# Reshaping a minibinder against shikimate kinase

The target is shikimate kinase, an enzyme of the pathway that makes aromatic amino acids.

Target sequence: MSKRYEKIFLIGMPGCGKTTMGKVLAKELKYNFYDMDDYIEEMSGKTIKEIFSKSEEHFRDLETEACKHLNKKRRSVISTGGGVIKRDENIDIIKENSLVVFINRPVEKIIEDVDINSRPLLQGGKERLYNLYNERIYKYKKAADIEIINEGFIRDTIDSIKREVKGKIKE

Starting binder: NEVALRQVPALYEIFLDKYINGFLSVKKAEEYYQVLKNIVEENGLDAQTAKEILQEAKQIIEHMKALAAAQ

Backbone model:
């Protein structure tokens, strides 16, 4: 029998639209929505800033704990931080009981978004996004059950996600 | 301090993601900047990447302040 999931984890680069699309997707599926960074803060009683003041490893430990907690949620869409794929353990946890969707927005499009919305990046910030994409693209693709190319309008991407998850999630 | 060197880009990534998506207030951006600055200063980080990140974050915040003042 095919397994039908009650959870969708959205992965992808910073700026790929995970949280914005995740909220809309959850509403249209009648699923709950969680932002993993917000969940880490709620679970720990500390802000991301306070957690990182101690170390990145402390944040990654809490991120792994958040993966375990969120993996138990029912009927949920979860937006993740861009670095969730840095630990293979996190991927193993979330893939056990959820559908992993990689939202692949090309770096050029992310940069266009920020220019259009009057949030310019310096050249160093642009280079940082390209380097990060090159570093991570294979891990995102490997982790994903479904890859969605987000080159256009947000509505088209949401519709594509809905088509690809149909029959794989509980209604 | 190799730990701290990875800590700075990792926190900056979260800052950038929130900035790019429009989820970052000026107040929150300044809080992120202060934590980044403290990590760099308290660990004596002299890496070019850490310096670039602080400069980038500061310029983003000045831009955000200029937009807020224009409203």

The structures and binding outcomes here are computational estimates, and none has been measured.

The starting design has 71 residues and three helices. Helix 1 makes most of the contacts, running from the target's Phe52 past its Pro14–Gly15 loop to its Val114. Helix 2 meets the target's Lys49, and helix 3 lies along its Pro120, Leu122 and Arg128. Each trial adds mutations to the current lead, the best design up to that point.

## Trial 1: L16F, G22R, F23K, T49E

The binder's Phe23 rests on target Thr19, while its Leu16, Gly22 and Thr49 only graze target Leu121, Arg119 and Arg128, respectively. This variant is predicted to engage the target more strongly than the starting design, and it becomes the current lead.

Phe16 packs against the target's Val114, Leu121 and Leu129. Lys23 forms salt bridges with target Asp35 and Asp38, Glu49 forms one with target Arg128, and Arg22 makes little contact. Filling a hydrophobic patch and matching charges may both help.

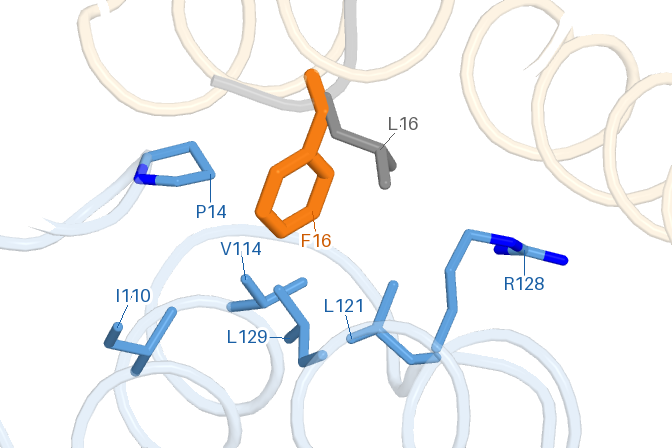
L16F near target Val114, Leu121 and Leu129, with the old side chain gray, the new one orange and target residues blue. Only one of the repeated predictions is pictured each time, with dashes for its possible hydrogen bonds; the text goes by what most predictions agree on, which may be fewer bonds.

## Trial 2: P9L, K18R, H63A

The binder's Pro9 has no steady contact, its Lys18 skims target Asp37, Asp38 and Ile48, and its His63 leans on target Ser118 and Arg119. For predicted binding, these mutations are beneficial, and all are kept.

Arg18 forms salt bridges with the target's Asp38 and Glu41, plausibly because its broad guanidinium group can span both acids. Leu9 and Ala63 touch little, although removing a proline may steady helix 1.

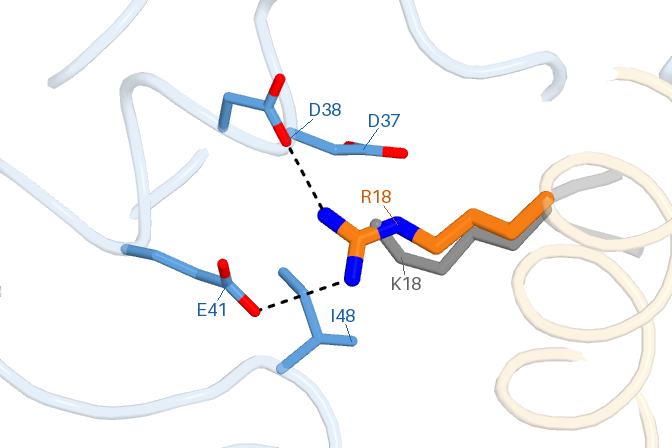
K18R beside target Asp37, Asp38 and Glu41.

## Trial 3: I20S, K23H, I39F, I53W

The binder's Ile20 sits on target Gly15 and Val114, and its Lys23 pairs with Asp35 and Asp38. Its Ile39 brushes target Phe52, and its Ile53 lies against Arg128. The computed call: far worse.

Ser20 gives up the hydrophobic packing, and His23 trades two salt bridges for a hydrogen bond to target Asp38. Phe39 and Trp53 do pack against the target, but binder Arg18 and Glu56 each lose a salt bridge. These losses probably outweigh the added bulk.

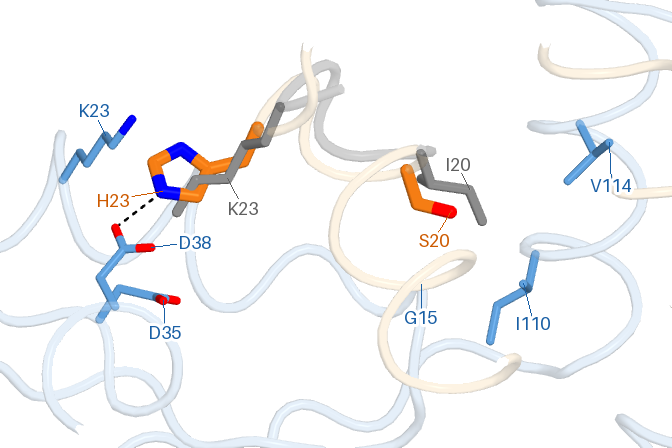
K23H and I20S with target Asp35, Asp38, Gly15 and Val114.

## Trial 4: I20M, K23I, I53L

The binder's Ile20 (on target Gly15 and Val114), Lys23 (on Asp35 and Asp38) and Ile53 (on Arg128) are replaced again. The variant is expected to bind about as strongly as the current lead, which stays.

Met20 and Leu53 preserve the packing. Ile23 settles on target Thr19, while binder Arg18 switches from target Glu41 to Asp35. Position 23's charge thus looks dispensable here, which casts more suspicion on Ser20 in the previous trial.

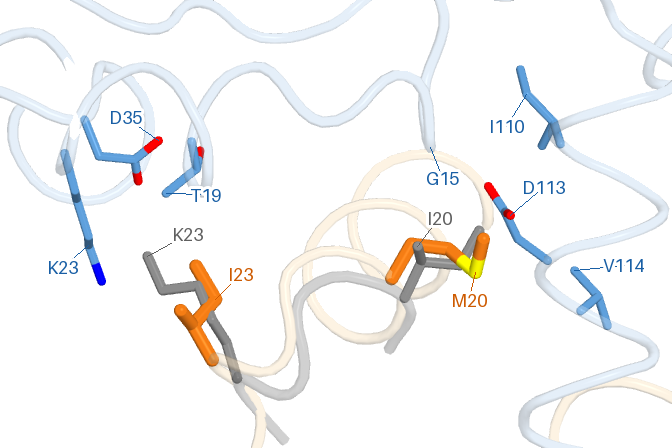
I20M and K23I with target Gly15, Thr19, Asp113 and Val114.

## Trial 5: A10G, I14V, Q55E, L67E

The binder's Ala10 contacts target Phe52 and Glu56, and its Ile14 contacts Ile48, Phe52 and Phe59. Its Gln55 rests on target Leu122, and its Leu67 has no steady partner. The set is beneficial for modelled binding and is carried forward.

Gly10 and Val14 actually touch less, Glu55 stays on target Leu122, and Glu67 grazes Asn117. Nearby, binder Arg6 gains a salt bridge to target Glu56, and binder Gln7 hydrogen-bonds to the target's Ser53 backbone. Smaller side chains may let helix 1 seat better.

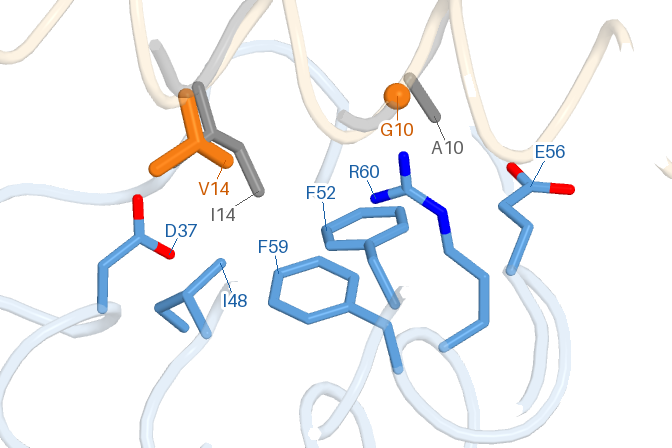
I14V and A10G facing target Ile48, Phe52, Glu56 and Phe59.

## Trial 6: L9Y, L11V, A63V

The binder's Leu11 packs against target Ile48 and Phe52. Its Leu9 lightly touches target Arg128, as its Ala63 does Ser118 and Arg119. The predicted call: far worse.

The binder shifts. Val11 keeps only target Phe52, Tyr9 and Val63 find no steady partners, and binder Arg6 and Gln7 lose polar contacts. The shorter valine, also a poorer helix former, may loosen this end of helix 1.

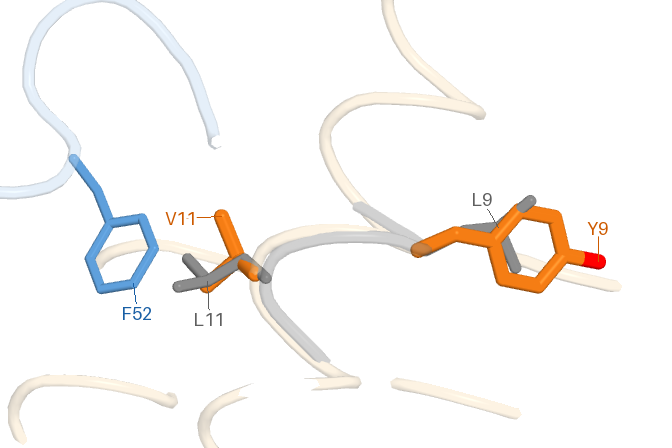
L11V and L9Y with target Phe52, the old binder laid onto the new pose.

## Trial 7: Q7D, L9V, D17E

The binder's Gln7 hydrogen-bonds to the backbone of target Phe52 and Ser53, and its Leu9 skims Arg128. Its Asp17 lies on target Pro14 and bonds to the Gly15 backbone. This variant is predicted to engage the target far less strongly than the current lead.

The pose moves, with Asp7 bonding to the target's Glu56 backbone and Val9 making no steady contact. Glu17 leaves target Gly15 for Gly82 and Arg136. Its extra methylene may pull the helix out of register, and aspartate cannot donate hydrogen bonds as Gln7 can.

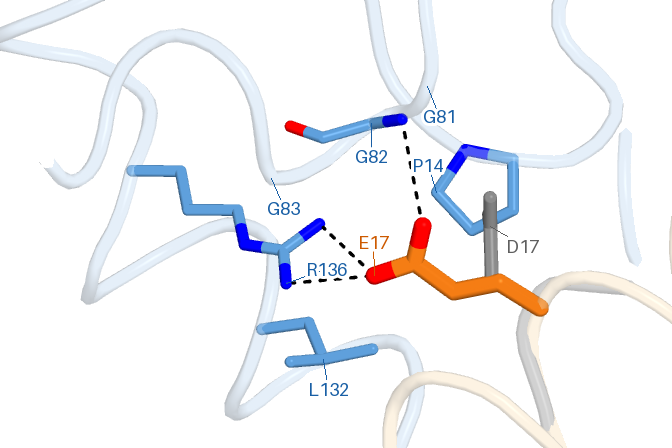
D17E with target Pro14, Gly82 and Arg136, the old binder laid onto the new pose.

## Trial 8: V14I, E49T, A63H

Three binder positions revert: Val14, on target Ile48; Glu49, now only grazing target Arg128; and Ala63, skimming Ser118 and Arg119. For predicted binding, the combination is neutral, and it is not kept.

Ile14 regains the target's Phe52 and Phe59, His63 bonds to its Asn117 backbone, and Thr49 touches little. The extra contacts bring no net benefit, suggesting that the three reverted mutations are not central to the earlier gains.

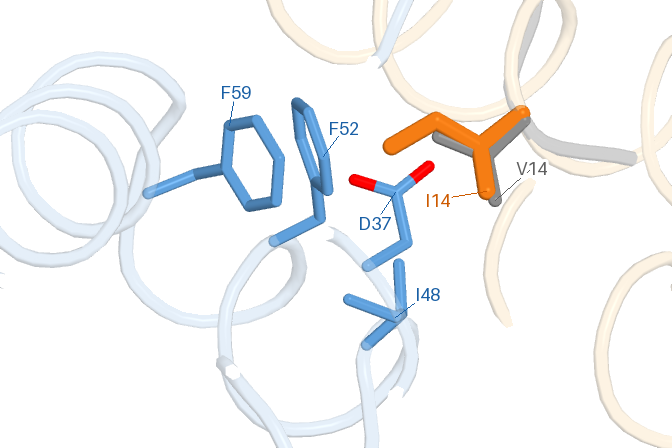
V14I with target Ile48, Phe52 and Phe59.

## Trial 9: R6Y, L9W, L11V, V14L

The binder's Arg6 pairs with target Glu56, and its Leu9 brushes Arg128. Its Leu11 and Val14 share target Ile48, with Leu11 also on Phe52. The modelled call: far worse.

Tyr6 cannot keep the salt bridge, and both Val11 and Leu14 lose target Ile48. Trp9 packs on target Arg128, but binder Asp17 loses its bond to target Gly15. Several small losses along helix 1 probably add up.

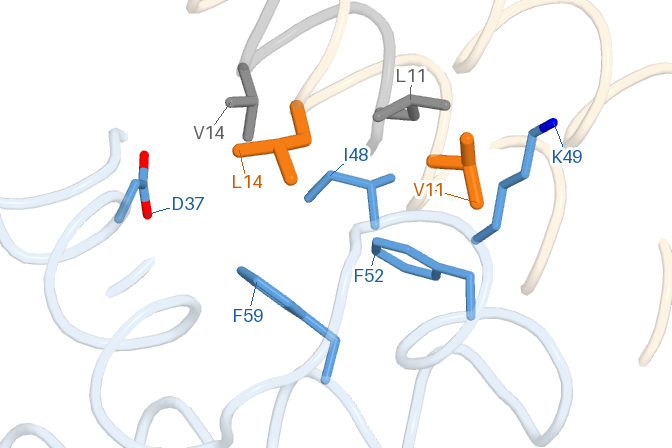
V14L and L11V near target Ile48, Phe52 and Phe59.

## Trial 10: R6Y, G10N, R18L, E56D

The binder's Arg6 pairs with target Glu56, its Arg18 pairs with Asp38 and Glu41, and its Gly10 skims Phe52. The binder's own Glu56 contacts target Leu122, Gly125 and Arg128. The variant is expected to bind far less strongly than the current lead.

No reliable pose emerges, so new contacts cannot be read. Removing two arginines that face acids is a plausible cause.

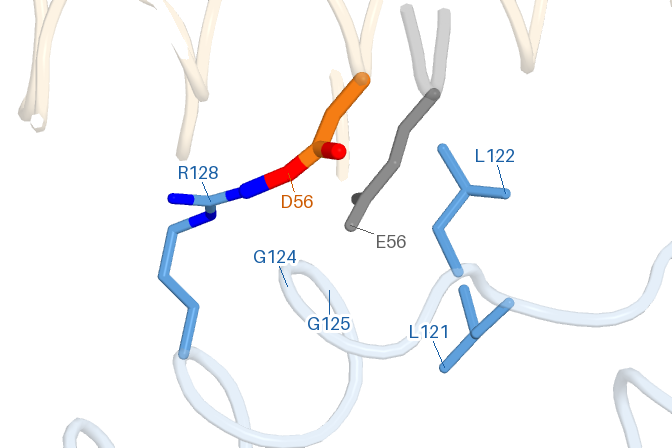
E56D near target Leu122, Gly125 and Arg128.

## Trial 11: E13N, V14A, N21P, E56D

The binder's Glu13 contacts target Pro14, Gly83 and Arg136, and its Val14 rests on Ile48. Its Asn21 grazes target Thr19 and Thr20, and its Glu56 bridges to Arg128. For computed binding, this set is severely detrimental.

Again, the binder's placement is uncertain. Asn13 lacks the charge to pair with target Arg136, Ala14 offers less to pack with, and Pro21 could distort the end of helix 1.

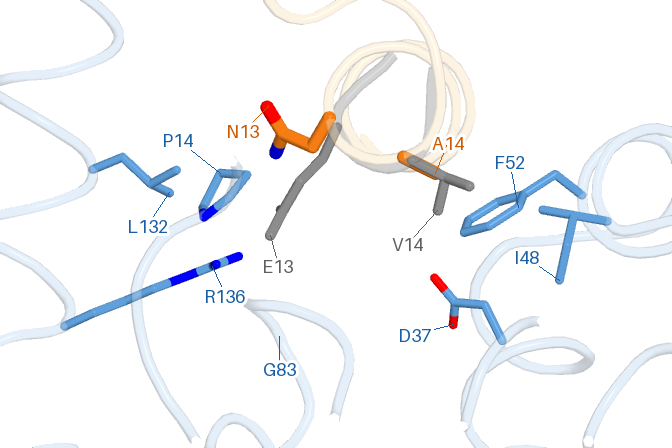
E13N and V14A with target Pro14, Ile48 and Arg136, the variant laid onto the earlier pose.

## Trial 12: V14I, D17E, E31K, E56D

The binder's Val14 touches target Ile48, and its Asp17 holds Pro14 and Gly15. Its Glu31 and Glu56 form salt bridges with target Lys49 and Arg128, respectively. The predicted call: far worse.

In the shifted pose, Ile14 sits on the target's Phe52 and Phe59, and Glu17 again turns toward its Gly82 and Arg136. Lys31 carries the same charge as target Lys49 and loses that contact. Asp56 has no steady partner, perhaps because it is too short.

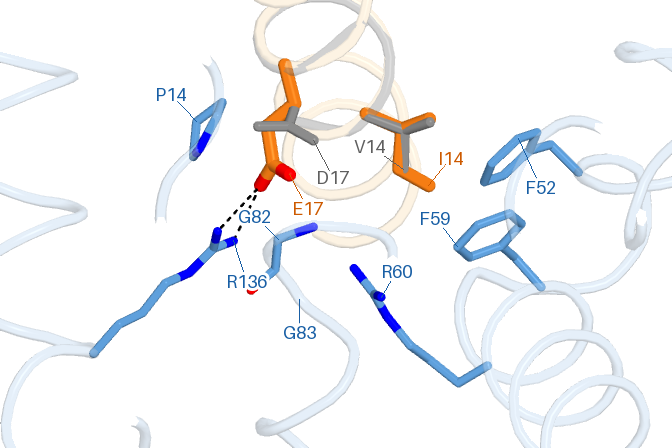
D17E and V14I with target Gly82, Arg136, Phe52 and Phe59, the old binder laid onto the new pose.

## Trial 13: L9A, G10S, N21D, E31F

The binder's Glu31 pairs with target Lys49, while its Leu9, Gly10 and Asn21 lightly touch target Arg128, Phe52 and Thr19/Thr20, respectively. This variant is predicted to engage the target far less strongly than the current lead.

The binder moves, and Ala9 and Ser10 make little or no contact. Asp21 bonds to the target's Gly15 backbone but approaches its like-charged Asp37, while Phe31 swaps the salt bridge for packing on target Ile48. Competition with binder Asp17 for the Gly15 loop might explain the shift.

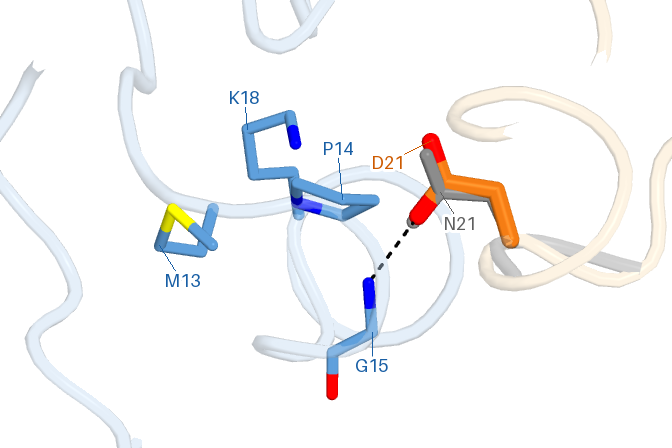
N21D beside target Pro14, Gly15 and Lys18, the old binder laid onto the new pose.

## Trial 14: V14F, D17L, Y32E, E49Q

The binder's Val14 sits on target Ile48, its Asp17 on Pro14 and Gly15, and its Tyr32 on Lys49. Its Glu49 grazes target Arg128. For modelled binding, these mutations are strongly detrimental.

The prediction yields no dependable arrangement. Leucine cannot make Asp17's side-chain hydrogen bond, and Phe14 may be too bulky, but neither is tested alone.

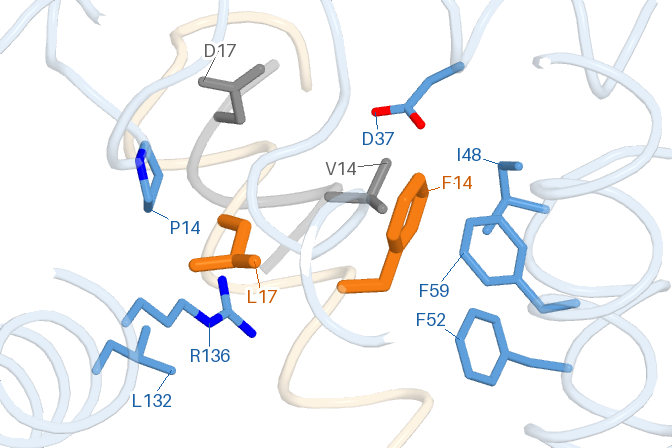
V14F and D17L near target Ile48, Phe52 and Pro14.

## Trial 15: V3K, Y19H, N21T

The binder's Val3 has no steady contact, its Tyr19 hydrogen-bonds to target Ser118, and its Asn21 skims Thr19 and Thr20. The computed call: better, making this the current lead.

His19 keeps the bond and also packs against target Ser118, while Lys3 and Thr21 add no contacts. Binder Glu56 now reaches target Leu121 and the Leu122 backbone, and binder Gln59 bonds to target Arg119. The smaller ring may help this loop nestle against the binder.

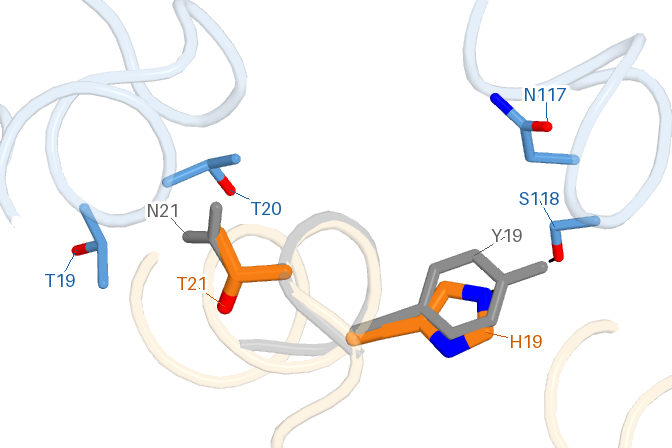
Y19H and N21T with target Ser118, Thr19 and Thr20.

## Trial 16: V14I, E31A, E56G

The binder's Val14 touches target Ile48, and its Glu31 pairs with Lys49. Its Glu56 bridges target Arg119 and Arg128 and rests on Leu121 and Leu122. The variant is expected to bind less strongly than the current lead.

Ala31 keeps its packing but loses the salt bridge, Gly56 has no steady contact, and binder His19 lets go of target Ser118. Ile14 packs as it did in neutral trial 8, so the two missing glutamates are the likelier cause.

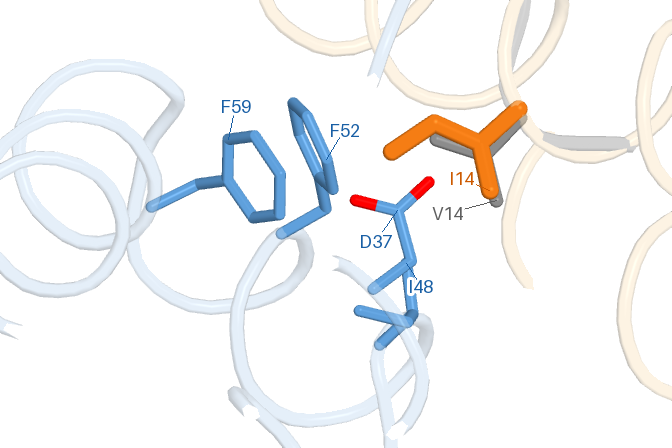
V14I among target Ile48, Phe52 and Phe59.

## Trial 17: Y12W, K23R, Q59L

The binder's Tyr12 brushes target Arg128, its Lys23 pairs with Asp35 and Asp38, and its Gln59 hydrogen-bonds to Arg119. For predicted binding, the set is neutral, and the current lead stays.

Trp12 packs on the target's Arg128 and Leu59 on its Arg119 and Leu122, while Arg23 keeps only target Asp35. Added packing may offset the lost polar contacts.

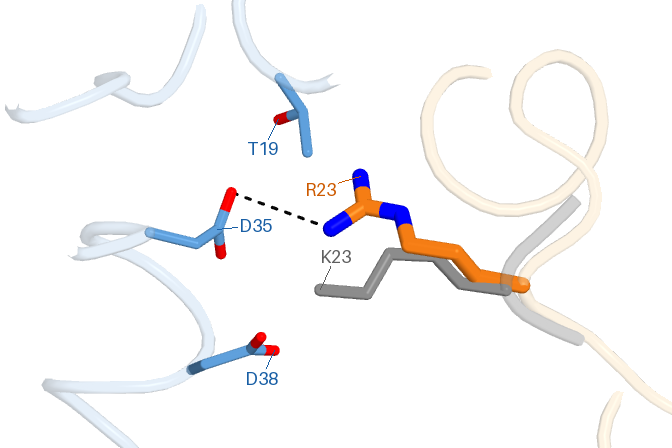
K23R near target Thr19, Asp35 and Asp38.

## What this target wants

The best design comes from trial 15 and also carries the mutations of trials 1, 2 and 5. It is predicted to bind far better than the starting design, with a confidently modelled interface.

Final binder: NEKALRQVLGLYEVFFDRHITRKLSVKKAEEYYQVLKNIVEENGLDAQEAKEILEEAKQIIEAMKAEAAAQ

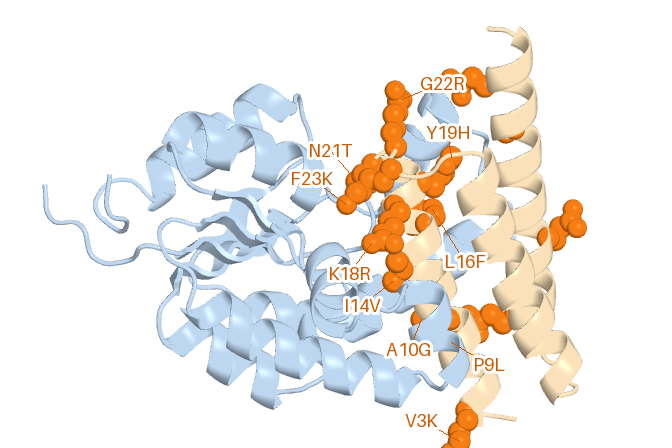
The final complex, with the target pale blue, the binder pale orange and side chains that differ from the start as orange spheres.

Because mutations came in groups, each position's role is an inference. The predictions favor a hydrophobic center on helix 1: Phe16 and isoleucine or methionine at 20 near the target's Val114, plus Leu11 and valine or isoleucine at 14 against its Ile48. Gly10 leaves room beside target Phe52.

Around that center, they favor matched charges. Binder Arg6 faces target Glu56, and binder Arg18 and the more tolerant Lys23 face the acidic patch of Asp35, Asp38 and Glu41. Binder Glu13 meets target Arg136, Glu31 meets Lys49, and Glu56 meets Arg119 and Arg128. Hydrogen bonds from binder Gln7, Asp17 and His19 reach the target's Phe52–Ser53 backbone, Gly15 backbone and Ser118, respectively.

The changes to avoid are those that recur in variants with weaker predicted binding: shortening binder Leu11 or Glu56, and replacing Arg6, Asp17 or Glu31. Every replacement of Leu9 also comes with a large drop, which its sparse contacts do not explain. Reach seems to matter as much as charge, so even a swap between aspartate and glutamate deserves caution.